A nanobody against a spider acetyl-coenzyme A synthetase

A lone tryptophan, near the end of the chain, marked one edge of the binding site on acetyl-coenzyme A synthetase from Stegodyphus dumicola. Beside it lay an exposed strand edge, polar loops and a helix. All structures, and all judgments of whether binding rose, fell or held, were computed rather than measured.

Target sequence: MQHPAVHEVAVVGAPDPLRGAKVKAYVVLQDGWEATETLVRELQQHAKRLTAPYKYPREIEFVHTLPKTFSGKVKRDILRKHAENGEGSWE

Starting nanobody: DVQLVESGGGVVQPGGSLRLSCVASGYAVRFLSVGWYRQAPGKEREKVAHISSGGQTKYADSAKGRFTISRDESKNTVYLQMNSLRPEDTAAYYCRAAIIQTGGSYWGQGTLVTVSS

Backbone model:
């Protein structure tokens, strides 16, 4: 997801009561950007233009940092666990 | 290794306000996703407000326009400002923090809010 507001992003599948699963994006914002609902909608629309409509992130969570391995790879299993704990499962 | 302590609950008249505090220790609140939950007698626990580590806020429909979640990094505290309180807001209120770096989560012990005349 290339957008001026986005510093880093990681995308995982998350539980969804309605669909069984949904796409969730964890986004670290560039300095100076605010975590607003307007920005969420803007990022979702941006992603829809770049991918199939059902593959865009239905949920975006802004976070301060992403979990990474020693080699710098994002730990997606940790993000999935976070999403399952209900803090990111808000619908 | 993370502890959460809620405070600010009490008895208030309908239409009144309370501010709940959730003080975190053992981890900087800047790196926590924090939710406020409530459980009334005989009901399931429900999430009422959320603040992500990146500052994003969300609210349950029952709380929108009346409750505001915020945080103060200098006090390592997350707040829930509750305005226009109603008898149906009566519940035990809990904060829950999730650590994005580990995927783990922690609950506070709760603070009781009673709204009655």
């Amino acid at each position: 997801m290339q957008h001026p507001a986005v510093h880093e992003v990681a995308v995982v599948g998350a539980p969804d009561p309605l669909r069984g699963a949904k796409v969730k994006a964890y986004v670290v914002l560039q300095d100076g950007w605010e975590a607003t609902e307007t920005l969420v909608r803007e990022l979702q629309q941006h992603a829809k233009r770049l991918t199939a409509p059902y593959k865009y992130p239905r949920e975006i969570e802004f976070v301060h940092t992403l979990p990474k391995t020693f080699s710098g790879k994002v730990k997606r299993d940790i993000l999935r666990k976070h999403a399952e704990n209900g803090e990111g499962s808000w619908e | 290794d993370v502890q959460l302590v809620e405070s600010g609950g009490g008895v208030v008249q309908p239409g009144g306000s309370l501010r709940l505090s959730c003080v975190a220790s053992g981890y900087a609140v800047r790196f926590l996703s924090v939710g406020w939950y409530r459980q009334a007698p005989g009901k399931e626990r429900e999430k009422v407000a959320h603040i992500s580590s990146g500052g994003q806020t969300k609210y349950a429909d029952s709380a929108k326009g009346r409750f505001t979640i915020s945080r103060d990094e200098s006090k390592n505290t997350v707040y829930l400002q509750m305005n226009s309180l109603r008898p149906e807001d009566t519940a035990a209120y809990y904060c829950r923090a999730a650590i994005i770096q580990t995927g783990g989560s922690y609950w506070g012990q709760g603070t009781l809010v009673t709204v009655s005349s």

Numbering is sequential along each chain and follows no antibody scheme. Initially, the binder's CDR2 lay along target residues I60 to H64, its CDR3 approached the helix bearing H82, and its framework met W90. Replacements were always in the binder, each mutant being made from the best design so far, the parent.

1. The mutant with T to V at position 102, in CDR3, was set against the parent, and its predicted binding was far inferior. T102 had only grazed target I78, yet valine left no reliable model of the complex. Exchanging a hydroxyl for a methyl may have disturbed the loop, but the contacts did not explain the loss.

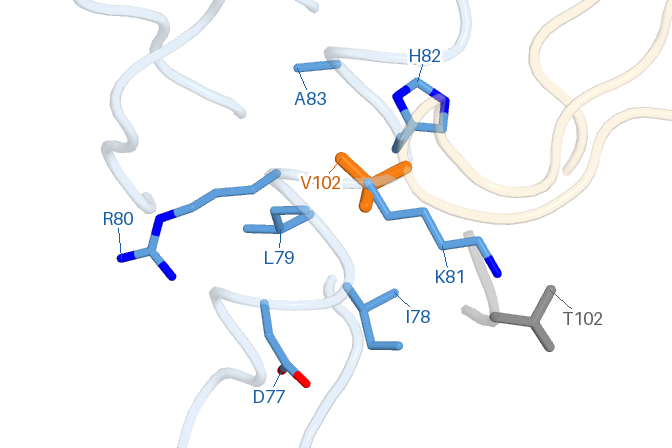
T to V at position 102, laid onto the parent's pose near target I78, K81 and H82, with the old side chain gray, the new orange and target residues blue. Dashes in these pictures mark polar contacts in a single prediction; the text counts only contacts that most of the models share.

2. With F to N at position 31 in CDR1 and Y to N at position 59 in CDR2, binding was expected to stay about level. F31 had rested against target H64, whereas asparagine only brushed H64 and T65. Position 59 remained marginal to target W90. Neither ring appeared essential, but the parent was kept.

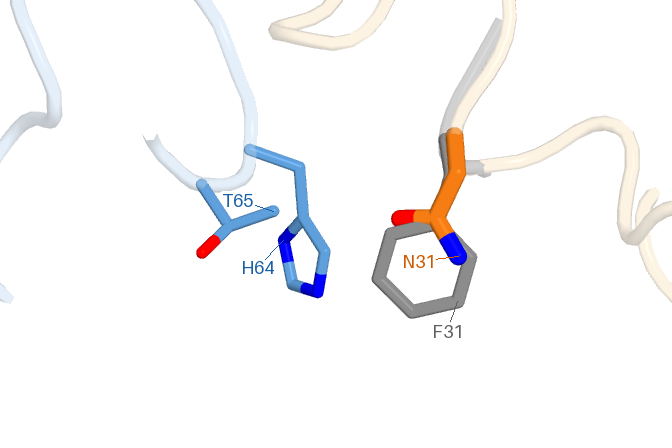
F to N at position 31, with target H64 and T65.

3. Replacing Q with N at position 56, in CDR2, greatly diminished predicted binding. Q56 had hydrogen-bonded to the backbone of target I60 and F62 and packed against F62. The mutant could not be placed with confidence, suggesting that an amide one methylene shorter engaged this strand less readily.

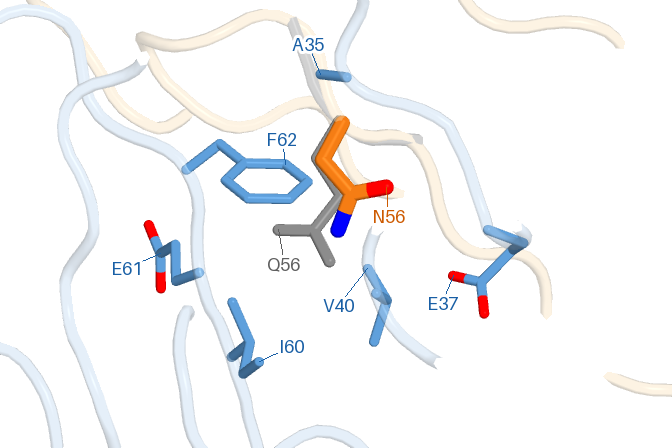
Q to N at position 56, laid onto the parent's pose near target I60, E61 and F62.

4. The mutant with S to K at position 52, in CDR2, and T to V at position 102 was predicted to bind far less avidly. S52 had lain against target E61 and hydrogen-bonded to the F62 backbone. No dependable complex emerged. Lysine might have crowded the strand, but the valine alone had already done comparable harm.

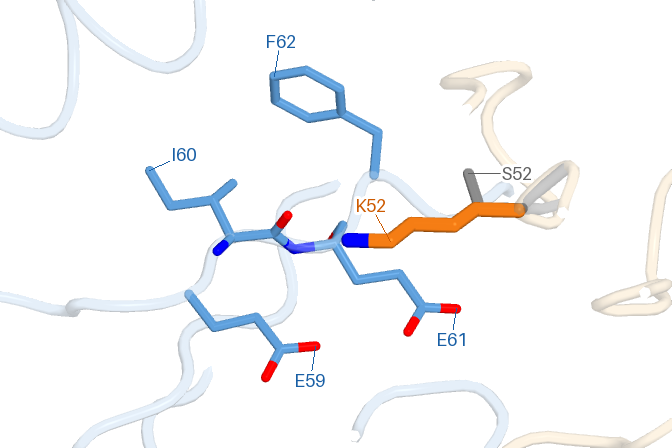
S to K at position 52, laid onto the parent's pose near target E61 and F62.

5. For S to N at position 33, in CDR1, computed affinity fell far below the parent's. Serine had hydrogen-bonded to target H82, and asparagine gave no trustworthy binding mode. The larger amide perhaps could not reproduce the geometry of the small hydroxyl.

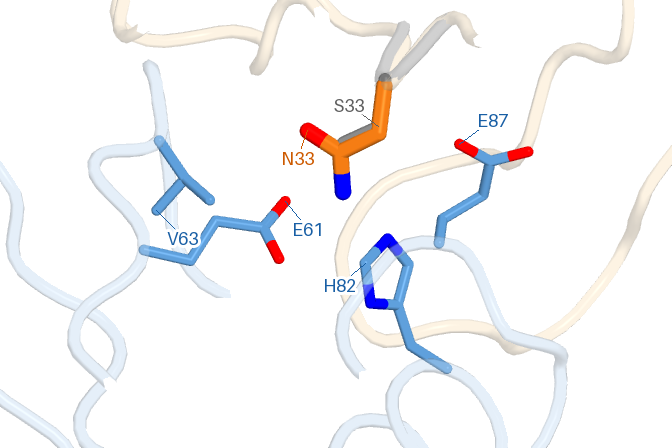
S to N at position 33, laid onto the parent's pose near target E61, H82 and E87.

6. When it came to G to P at position 54, in CDR2, with G to L at position 103 and G to F at position 104, in CDR3, predicted binding became much worse. G54 had shared a backbone hydrogen bond with target F62, G103 had skimmed I78, K81 and N85, and G104 had made no lasting contact. The mutant's placement was uncertain. Losing three flexible glycines may have strained the loops, though no one replacement could be blamed.

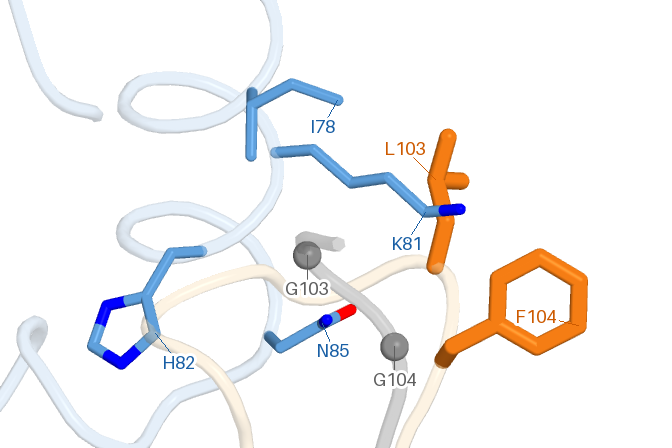
G to L at position 103 and G to F at position 104, laid onto the parent's pose near target I78, K81, H82 and N85.

7. Set against the parent, the mutant with S to A at position 33 was far inferior in predicted binding, and yielded no reliable complex. Alanine removed the hydroxyl that had bonded to target H82. Since both smaller and larger residues fared badly, this parent seemed to depend on serine's particular combination of size and polarity.

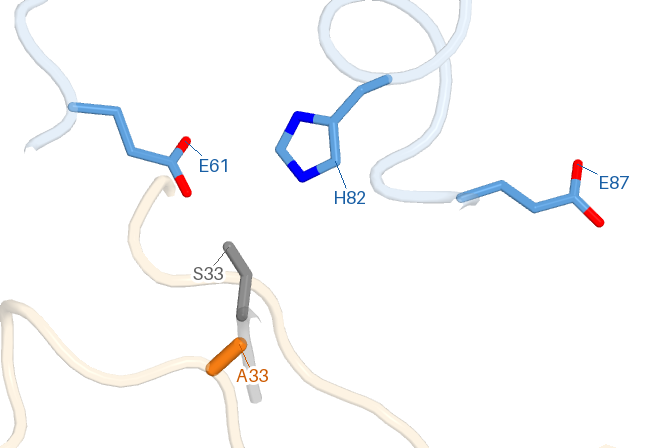
S to A at position 33, with target E61, H82 and E87.

8. With H to I at position 50 in CDR2 and A to L at position 98 in CDR3, binding was expected to increase. I50 gave up histidine's contacts with target E87, including a backbone hydrogen bond, but still packed on W90. Where A98 had touched E87, L98 lay against H82 and N85. Binder Y37 and K47 now packed on E87, while the bond from binder S33 to H82 was lost. Better nonpolar fit plausibly outweighed the lost hydrogen bonds, although the two replacements were not separated. This mutant became the parent.

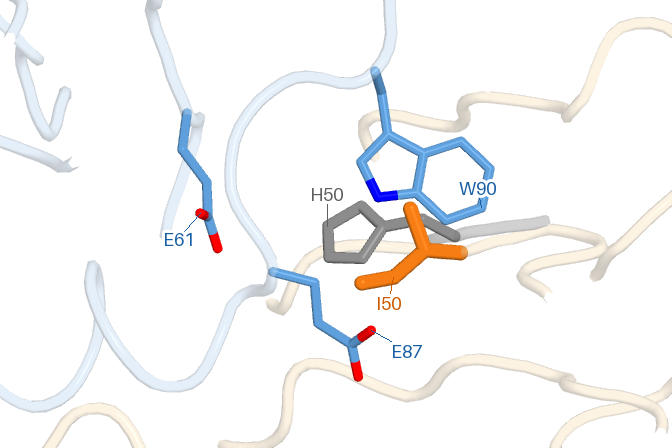
H to I at position 50, with target E61, E87 and W90.

9. Replacing F with Y at position 31 and G with P at position 54 diminished predicted binding. Y31 kept the packing on target H64 but not on T65. P54 touched F62, V63 and H64, but the backbone bond to F62 disappeared, as did the bond from binder R30 to H64. Proline has no amide hydrogen and restricts the backbone, which may have mattered more than its added surface.

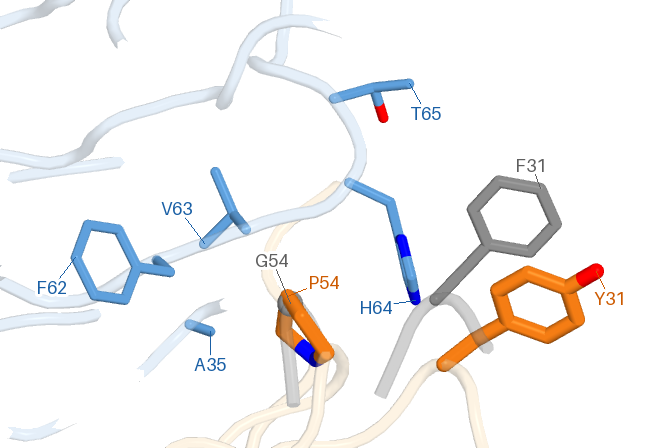
G to P at position 54 and F to Y at position 31, with target F62 to T65.

10. The mutant with I to H at position 50, I to D at position 99 and G to I at position 103 was predicted to bind far less avidly. H50 still met target W90, while CDR3 position 99 lost its faint touch on H82. I103 packed on I78 and K81 but lacked glycine's backbone bond to N85. Binder Y37 and K47 also lost contacts with E87. Weaker anchoring around N85 and E87 was a plausible cause.

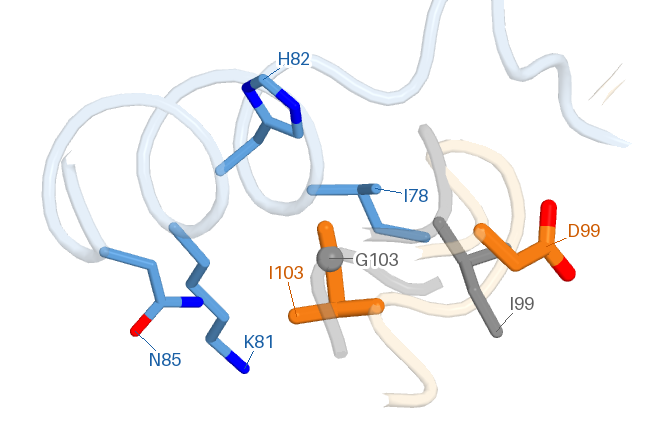
G to I at position 103 and I to D at position 99, with target I78, K81, H82 and N85.

11. For R to H at position 30 and S to G at position 33 in CDR1, with R to H at position 96 in CDR3, computed affinity dropped steeply. R30 had bonded to target H64, and S33 had only grazed E61 and H82. R96 had formed a salt bridge with E87 and bonded to the N85 backbone. No credible complex remained. Histidine, shorter and mostly uncharged, was probably a poor substitute for arginine, though its share of the loss was unresolved.

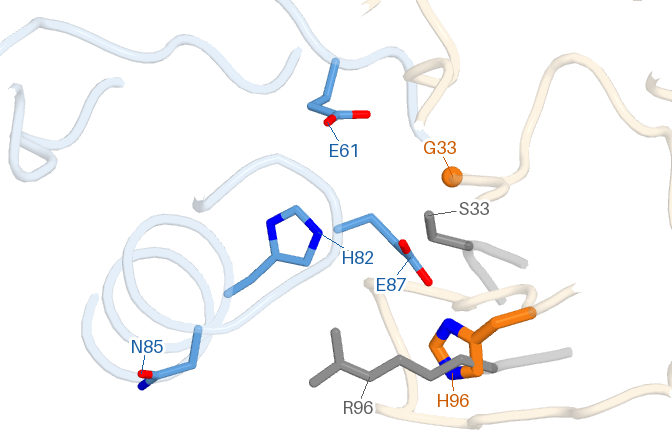
R to H at position 96 and S to G at position 33, with target E61, H82, N85 and E87.

12. When it came to G to N at position 104, predicted binding got better. Glycine had merely skimmed target K81 and N85, whereas asparagine hydrogen-bonded to K81. An amide oxygen suits a lysine's ammonium group, and this bond probably accounted for the gain, despite binder R30 losing its bond to H64. This mutant became the parent.

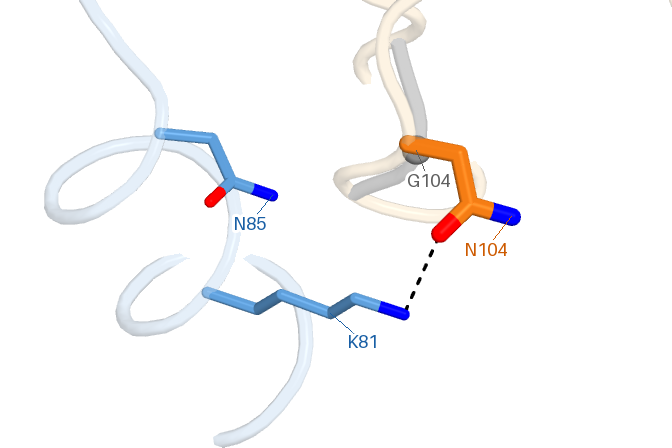
G to N at position 104, with target K81 and N85.

13. The mutant with G to L at position 55, in CDR2, proved far inferior to the parent in predicted binding. Glycine had scarcely reached target A35. Leucine pressed against T36 and E37, and the binder shifted, losing the packing of its R30 on H64 and its S52 on E61. The added bulk apparently could not fit the original arrangement.

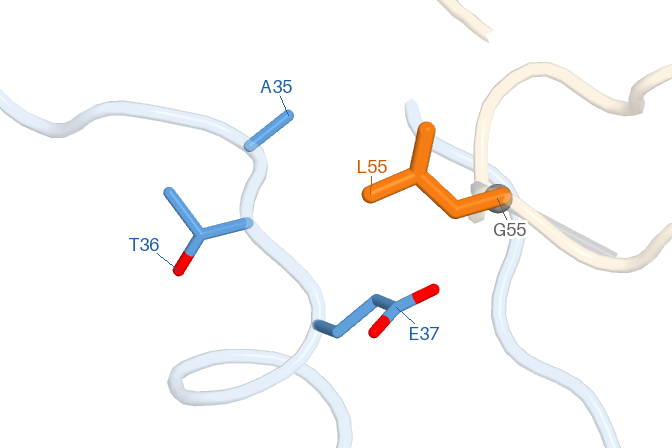
G to L at position 55, with the parent laid onto the new pose near target A35, T36 and E37.

14. With A to D at position 28 and F to L at position 31 in CDR1, plus I to D at position 99, binding was expected to increase. Position 28 stayed clear of the target, L31 touched H64 and T65 more lightly than phenylalanine had, and position 99 still only grazed H82. Binder Q101 lost its packing on P67. These contacts did not explain the gain, but the result suggested that D99 alone had not caused the loss in mutant 10. This mutant became the parent.

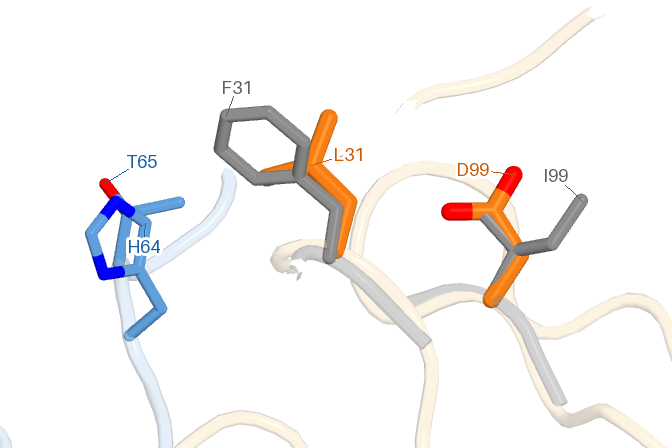
F to L at position 31 and I to D at position 99, with target H64 and T65.

15. Replacing G with M at position 54, Q with N at position 56 and R with E at position 96 greatly diminished predicted binding. M54 packed on target F62 to H64 without glycine's backbone bond, and N56 left the strand for A35. E96 lost the salt bridge to E87, bringing a like charge near it, and only brushed N85. Binder R45 paired with E87 instead, apparently without making up for these losses.

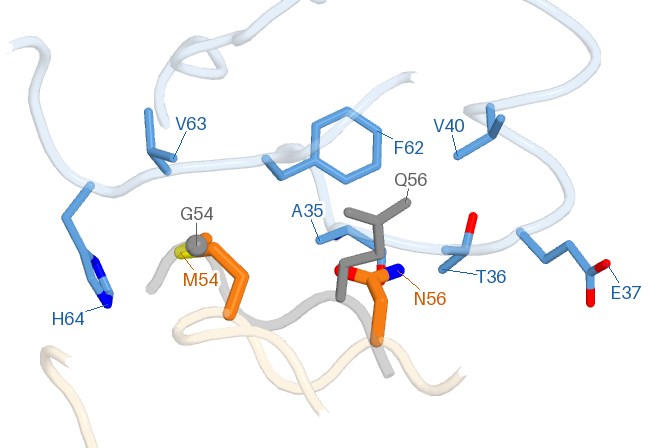
Q to N at position 56 and G to M at position 54, with target A35 and F62 to H64.

16. The mutant with Q to N at position 56, L to T at position 98 and G to A at position 103 was predicted to bind less avidly. Here N56 preserved glutamine's contacts with target I60 and F62, so the shorter amide could reach the strand. A103 kept the backbone bond to N85 and added packing on K81 and H82. However, T98 touched H82 without reaching N85, and binder N104 lost its bond to K81, either of which might have caused the decline.

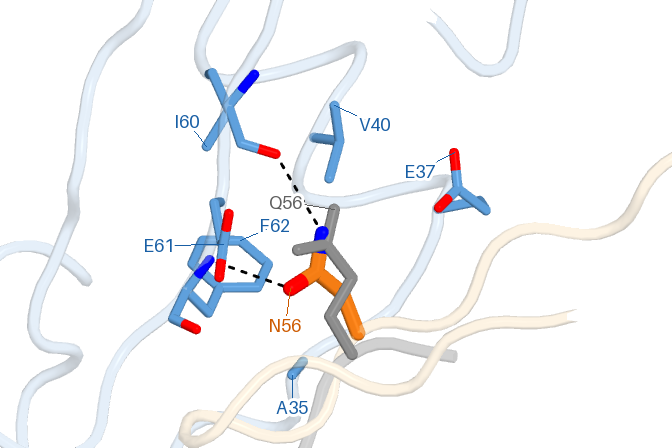
Q to N at position 56, with target I60, E61 and F62.

The best design overall was mutant 14, which carried I50, L98, N104, D28, L31 and D99. Its modelled interface was confident, and it was predicted to bind far better than the starting nanobody.

Final nanobody: DVQLVESGGGVVQPGGSLRLSCVASGYDVRLLSVGWYRQAPGKEREKVAIISSGGQTKYADSAKGRFTISRDESKNTVYLQMNSLRPEDTAAYYCRALDIQTGNSYWGQGTLVTVSS

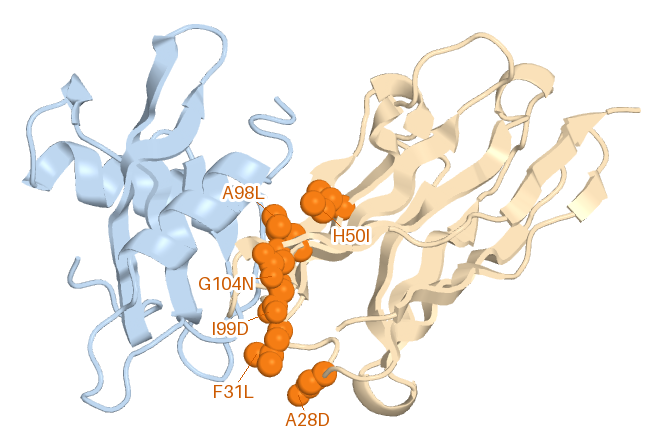
The final complex, with the target pale blue, the binder pale orange and side chains differing from the start as orange spheres.

The predictions favored a binder that met the target's I60 to H64 segment through backbone hydrogen bonds, using small S52, S53 and G54 and the long amide of Q56. They favored aliphatic side chains elsewhere on the binder: I50 against W90, L98 against H82 and N85, and I100 against Y26, V63, L79 and H82. Target E87 was best served by the positive R96, supported by framework Y37 and K47, and target K81 by the amide of N104. An aromatic ring at binder position 31 appeared dispensable. The predictions argued against bulk at position 55, valine at 102 and replacing S33 or Q56, and, less certainly because other replacements accompanied them, against large residues at 54 or 103 and removing the positive charge at 96.